Target, the bacterial transcriptional repressor SmtB: MVGNRPAPSSDEKRLASMLKALGNPIRFGIVEYLARKKTCITADIVEATPLAQSTVSQHLKVLREAGLIRGEIEGPATCYCLDREGFRWLRERVDRWLSGCC

Starting nanobody: DVQLQESGGGSVQAGGSLTLSCTASGLTYNDNEMGWYRQAPGKERELIATILIGGIIIYKDSVQGRFIITRDNTGDNTKSTVTLQMNRLKPEDTAVYYCNTYDSYRGEDTWGQGTRVTVSS

Modelled complex:
């Protein structure tokens, strides 16, 4: 039984997905703002460029699919909130991952 | 240390325009979150417009379409200038406007001294 390495767990895939989503300055900024304000965004969100609407929607979709924000992106809801369960999981998982080094 | 220099403001009749400017210096990163809040007498300070790390802009709903925030980081990487163009001003826009930047490394906000805007009917 010990001759085979275990397949990567969904736990490792979830961590990688979250880190990939945060590895973009735009998405990092959105998450940082939500975490600092401890409230949902109900204001208009635009990029500084002429392509802001479609690009913002793509970034929000990536964050939601990674479990970092929640809200209705395609429905009647216009509110985007930090996913507290997802972020708590991420915090604890990174702690475990790096506990041996530091 | 981060320091903010605000300019602009003043009195204008309803329907008029004003431009506020703020230059942050001593920045570690010239793309830190930076923007404008306002405080009317007897009210809490509220977000008006801010540019986040990465370039996303958040506007308060009541100013969307009337106010335009822009950023100029040309030249010195330790400085950043944001400008708030305020159009079609209303008496309810009367407030003291504060420039703000957030340093995520230190977990600290830096605030300007405030610039008074008065809109008379």
């Amino acid at each position: 039984m010990v001759g085979n390495r275990p397949a990567p767990s969904s736990d490792e895939k979830r961590l990688a997905s979250m880190l990939k989503a945060l590895g973009n300055p735009i998405r990092f900024g959105i998450v940082e703002y939500l975490a600092r304000k401890k409230t949902c965004i109900t204001a208009d969100i635009v990029e500084a460029t002429p392509l802001a609407q479609s690009t913002v929607s793509q970034h929000l979709k990536v964050l939601r699919e990674a479990g970092l924000i929640r809200g209705e992106i395609e429905g009647p809801a216009t509110c985007y909130c930090l996913d507290r369960e997802g972020f708590r999981w991420l915090r604890e998982r990174v702690d475990r991952w790096l506990s041996g080094c530091c | 240390d981060v320091q903010l220099q605000e300019s602009g403001g003043g009195s204008v009749q309803a329907g008029g325009s004003l431009t506020l400017s703020c230059t942050a210096s001593g920045l570690t990163y010239n793309d830190n979150e930076m923007g404008w809040y306002r405080q009317a007498p007897g009210k809490e300070r509220e977000l008006i417009a801010t540019i986040l790390i990465g370039g996303i802009i958040i506007y308060k709903d009541s100013v969307q379409g009337r106010f335009i925030i822009t950023r100029d980081n040309t030249g010195d990487n330790t400085k950043s200038t944001v400008t708030l163009q305020m159009n079609r001003l209303k008496p309810e826009d009367t407030a003291v406007y504060y420039c703000n930047t957030y340093d995520s490394y230190r977990g600290e906000d830096t605030w300007g001294q405030g610039t008074r805007v008065t809109v008379s009917s």

Numbering runs sequentially along each chain. The site combines a helical face of SmtB, including I26, I30, E32, Y33, R36 and K37, with a strand and loop running from D44 to P50. The binder's CDR2 starts against the hydrophobic residues and the strand, while CDR3 meets target E32 and R36.

Every structure and binding effect here is a prediction, not an experimental finding. Each candidate mutates the working design, the best nanobody so far.

## Candidate 1

What does I57->V do in CDR2?

Result: Predicted affinity is about the same. Isoleucine packs on target A48 and makes a backbone hydrogen bond with V46, whereas valine only grazes target I45 and V46. Those contacts seem dispensable, and the working design keeps I57.

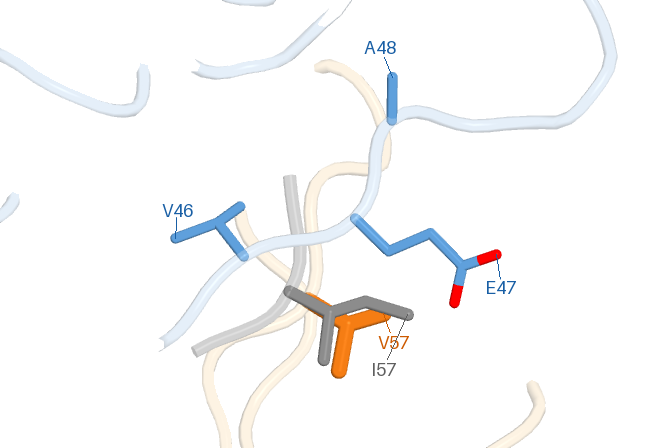
I57->V near target V46, E47 and A48, with the old side chain gray, the new one orange and the target blue. In every panel, a dashed line is a polar contact in that particular model; only those that persist from model to model count as bonds in the text.

## Candidate 2

How do L52->M, I53->V and G55->V fare together in CDR2?

Result: Predicted affinity decreases, and no reliable pose emerges. In the working design, L52 packs on target Y33, I53 skims the helix, and G55's backbone bonds to target A48. Valine may restrict the loop where glycine did not, but no mutation is isolated. All are dropped.

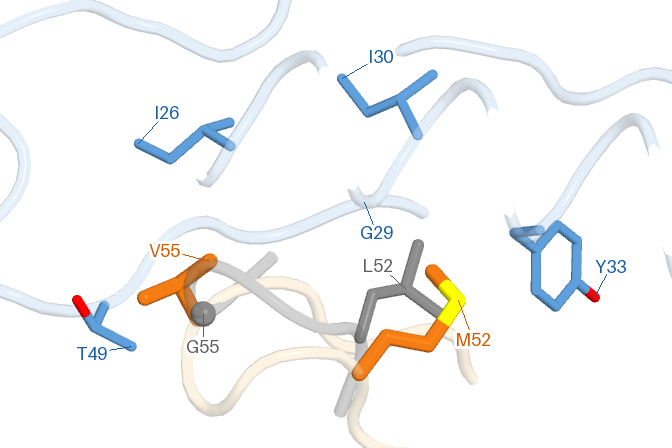
G55->V and L52->M near target I30, Y33 and T49.

## Candidate 3

What about G54->I, I56->V and I58->P, also in CDR2?

Result: The set is computed to be strongly unfavorable, with no dependable pose, and is discarded. Binder G54 lies near target P25 and I26, I56 packs on target I26, I30 and E47, and I58 on target Y33. Crowding at 54, lost packing at 56 or proline's backbone constraint could each contribute.

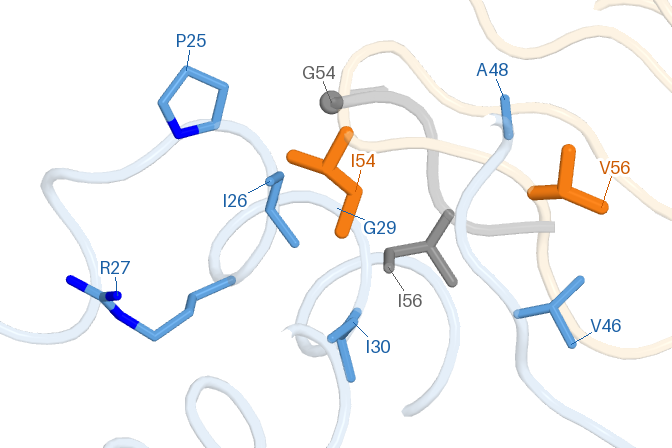
I56->V and G54->I, overlaid on the earlier pose, near target P25, I26 and I30.

## Candidate 4

What happens with I53->W in CDR2?

Result: Predicted affinity hardly moves. Tryptophan packs on target P25 and F28, which isoleucine only brushes. However, binder Y102 loses its packing on target E32, and binder D109 its salt bridge with target R36. Gains and losses may cancel, and I53 stays.

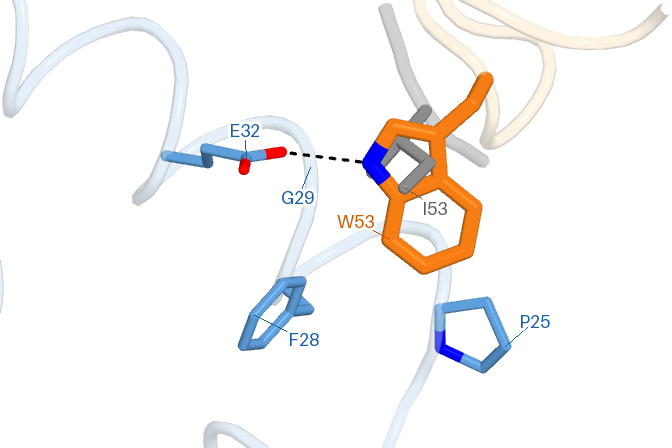
I53->W near target P25, F28 and E32.

## Candidate 5

How does I57->L in CDR2 combine with Y102->E and D109->H in CDR3?

Result: Predicted affinity is much lower, the pose is uncertain, and none is kept. The set alters the side chain on target A48, removes an aromatic ring from target E32 and R36, and takes away R36's acidic partner. A glutamate near target E32 might also be repelled.

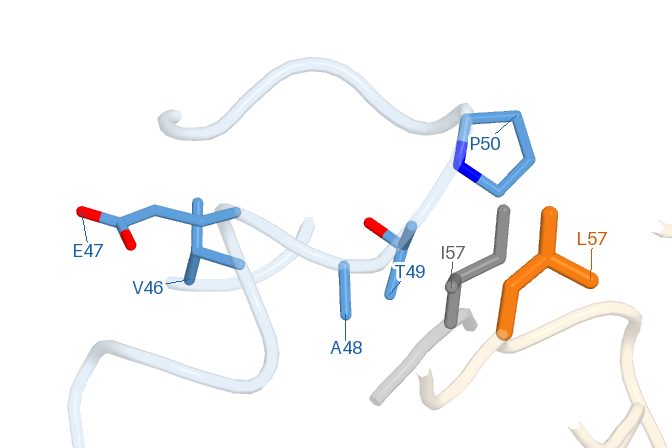
I57->L near target V46, A48 and T49.

## Candidate 6

What follows from I53->T, I56->L and I58->L in CDR2?

Result: Predicted affinity increases, making this the working design. T53 turns a glancing contact into packing on target F28 and a hydrogen bond to E32. L56 keeps isoleucine's partners and also reaches target V56, while L58 shifts from target Y33 to I45 and E47.

Elsewhere, binder L47 meets target I45, binder L52 reaches target I30, and binder I57's backbone bonds to target A48. Leucine's different branching and threonine's hydroxyl plausibly improve the fit, but the credit belongs to the set.

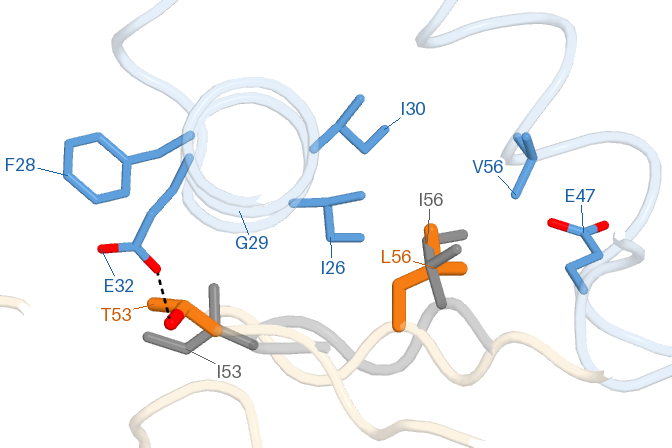
I56->L and I53->T near target I26, F28, I30, E32 and V56.

## Candidate 7

What do L52->W and I57->S in CDR2 do alongside D109->E in CDR3?

Result: Predicted affinity falls sharply, leaving no trustworthy pose, so the working design stands. Binder L52 sits against target I30 and Y33, where tryptophan may be too bulky. Serine offers target A48 less to pack on, and glutamate lengthens the side chain now paired with target K37.

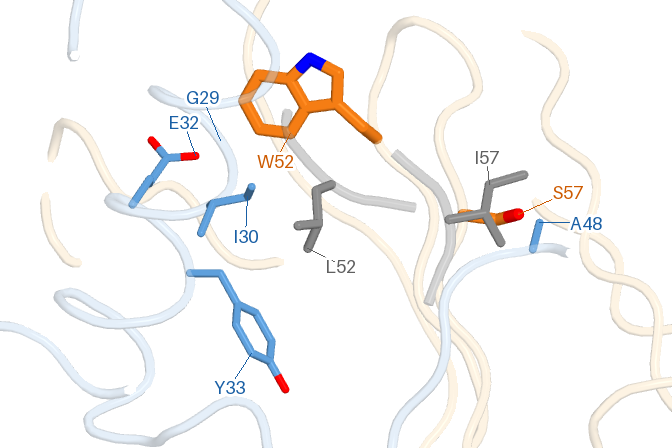
L52->W and I57->S, overlaid on the earlier pose, near target I30, Y33 and A48.

## Candidate 8

How does CDR2 respond to T53->W, I57->K and L58->H?

Result: The combination is computed to be highly unfavorable and is dropped. Its pose is unresolved, but it removes the hydroxyl bonded to target E32 and puts polar groups where aliphatic ones pack on target A48, I45 and E47. Tryptophan alone was neutral earlier, so it may not be the cause.

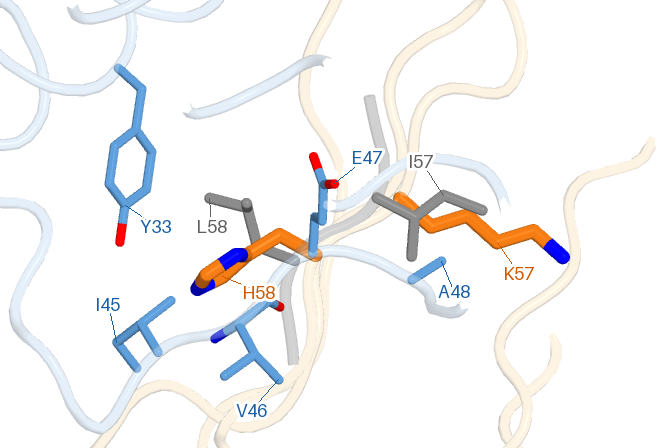
I57->K and L58->H, overlaid on the earlier pose, near target I45, E47 and A48.

## Candidate 9

What comes of L56->G in CDR2 with N100->R and Y102->R in CDR3?

Result: Predicted affinity is far lower, without a credible pose, and all are set aside. Glycine removes the side chain packed among target I26, I30, E47 and V56. The arginines replace hydrogen-bond partners of target K37 and R36, likely bringing positive charges together.

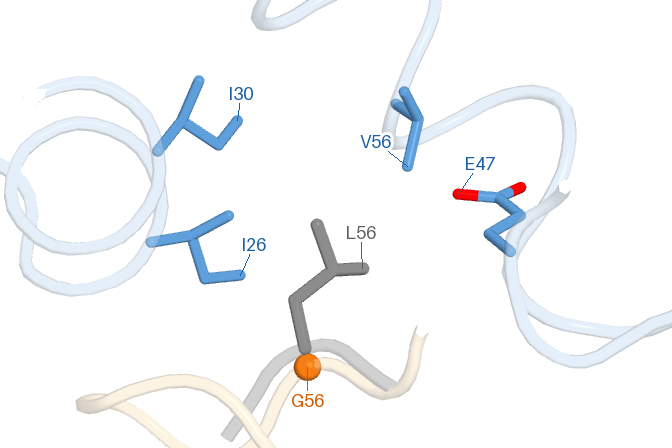
L56->G, overlaid on the earlier pose, near target I26, I30 and V56.

## Candidate 10

And T53->L, L56->R and L58->V in CDR2?

Result: Predicted affinity decreases steeply, no pose is convincing, and none carries forward. Leucine cannot make threonine's hydrogen bond to target E32, and valine has less reach toward target I45. Arginine may suit the largely hydrophobic pocket poorly, despite target E47 nearby.

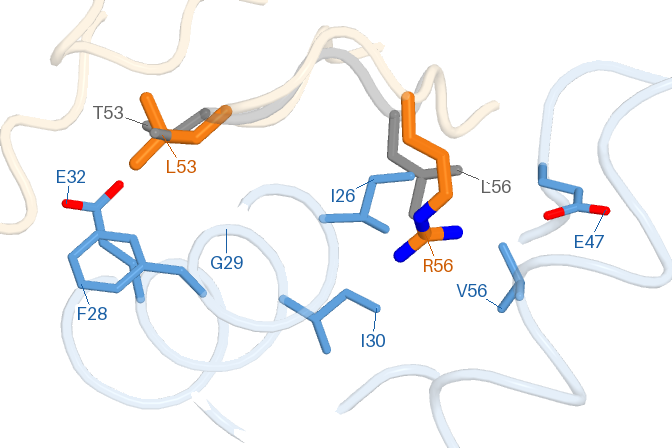
T53->L and L56->R, overlaid on the earlier pose, near target I30, E32 and E47.

## Candidate 11

What does L56->W do alone in CDR2?

Result: Predicted affinity is lower, so L56 stays. Tryptophan retains target I26, I30, E47 and V56 and adds I41. The contacts do not explain the loss, though the rigid ring may fit less comfortably.

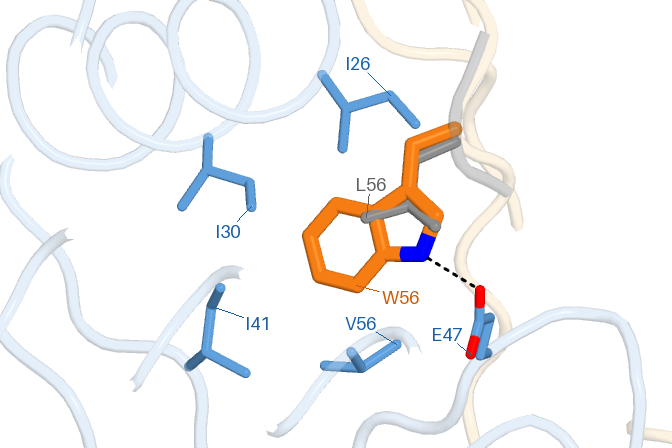
L56->W near target I26, I30, I41 and V56.

## Candidate 12

What is the effect of Y59->M in CDR2?

Result: The mutation is computed to be favorable and joins the working design. Like tyrosine, methionine packs on target A48 and makes a backbone bond with V46. Nearby, binder I57 gains packing and a backbone hydrogen bond with target T49, and binder L58 meets target Y33, although binder T53 leaves target F28. A slimmer, flexible side chain may let its neighbors settle.

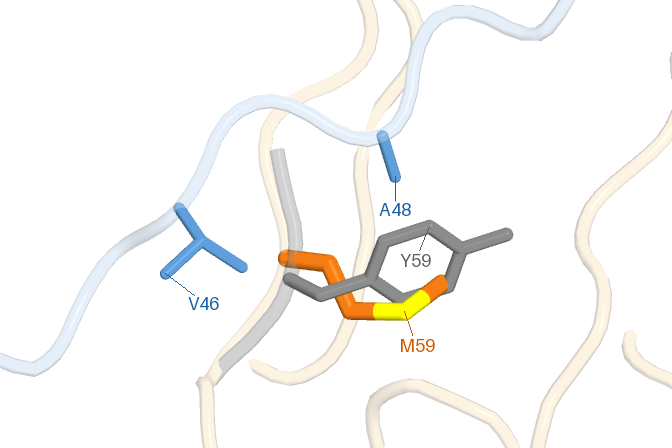
Y59->M beside target V46 and A48.

## Candidate 13

How does L52->T fare in CDR2?

Result: Predicted affinity drops greatly, the pose becomes unreliable, and L52 is retained. Leucine packs on target G29, I30 and Y33. Threonine is shorter and polar, and probably cannot cover this hydrophobic patch.

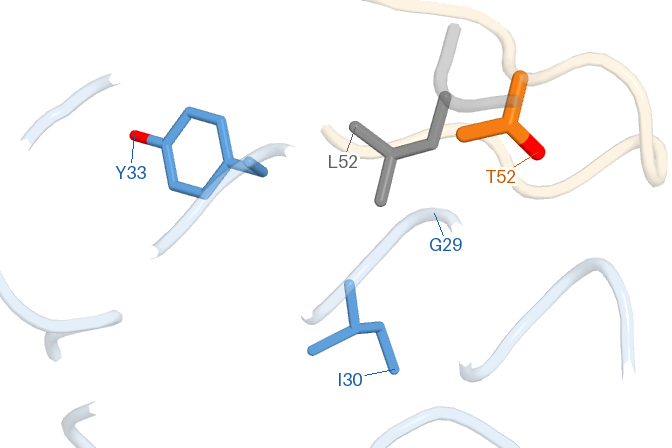
L52->T near target G29, I30 and Y33.

## Candidate 14

What about G55->N in CDR2?

Result: Predicted affinity is essentially unchanged, and G55 remains. Both residues merely graze target T49, suggesting that this position now contributes little directly.

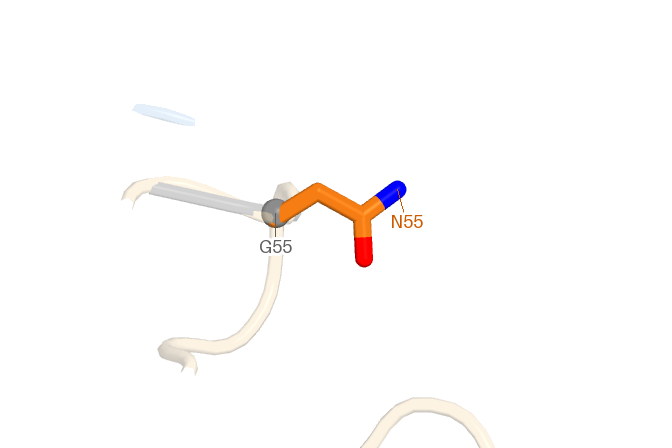
G55->N, with no target residue close enough to draw.

## Candidate 15

What does I57->S do alone in CDR2?

Result: The mutation is computed to be roughly neutral and is not adopted. Serine keeps the backbone bond with target A48 but loses the packing on A48, T49 and P50 and the bond to T49. Binder L58 also leaves target Y33. This tolerance hints that candidate 7 suffered from its other mutations, though the background differed.

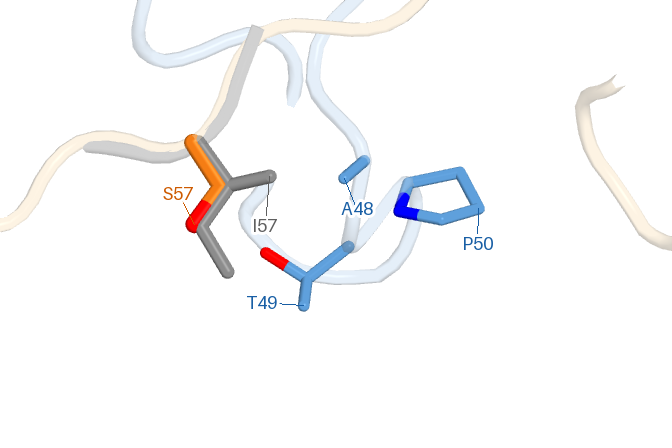
I57->S near target A48, T49 and P50.

## Candidate 16

What happens with E33->P in CDR1?

Result: Predicted affinity is higher, and the mutation is kept. Binder E33, initially paired with target R36, now only skims target E32, as does proline. In CDR3, Y102 gains packing on target K37, S104 a hydrogen bond to target E32, and G107 a backbone bond to target R36. Binder L47 leaves target I45. Removing a negative charge near target E32, or stiffening CDR1, may help CDR3 settle.

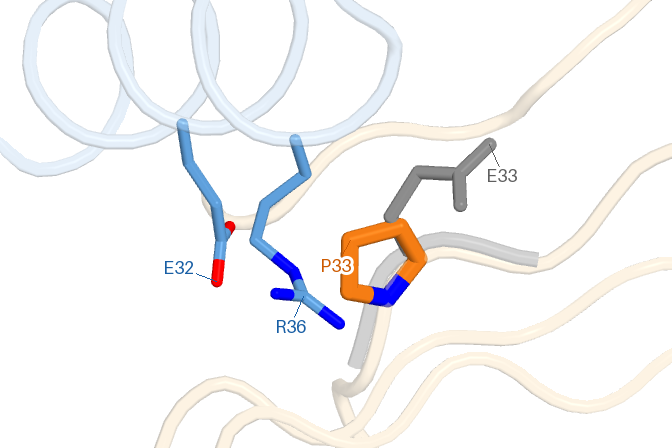
E33->P near target E32 and R36.

## What SmtB wants from a binder

Candidate 16 is the best design, with a confidently modelled interface and far higher predicted affinity than the start. It carries E33->P, I53->T, I56->L, I58->L and Y59->M.

Final sequence: DVQLQESGGGSVQAGGSLTLSCTASGLTYNDNPMGWYRQAPGKERELIATILTGGLILMKDSVQGRFIITRDNTGDNTKSTVTLQMNRLKPEDTAVYYCNTYDSYRGEDTWGQGTRVTVSS

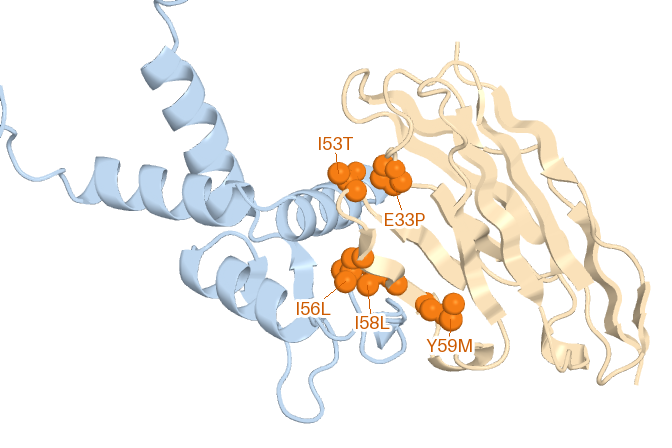
The final complex, with SmtB pale blue, the nanobody pale orange and the mutated side chains as orange spheres.

The predictions favor medium-sized aliphatic side chains in CDR2: L52 on target G29, I30 and Y33, L56 among target I26, I30, E47 and V56, and L58 on target Y33, I41 and I45. T53, adopted together with L56 and L58, supplies a hydroxyl for target E32.

Along the target's strand and loop, binder residues 57, 59 and 61 make backbone bonds with target A48, V46 and D44, and binder K60 pairs with that aspartate. Methionine is preferred to tyrosine at 59, while 57 tolerates valine or serine and 55 tolerates asparagine.

The charged patch is met by complementary partners: binder N100 and D109 for target K37, binder S104 for target E32, and binder Y102 across E32, R36 and K37. Proline is favored over glutamate at binder position 33.

The clearest mutations to avoid are threonine at 52 and tryptophan at 56. Emptying or charging position 56 and placing arginines opposite target R36 and K37 also look unfavorable, though these were tested only in combinations.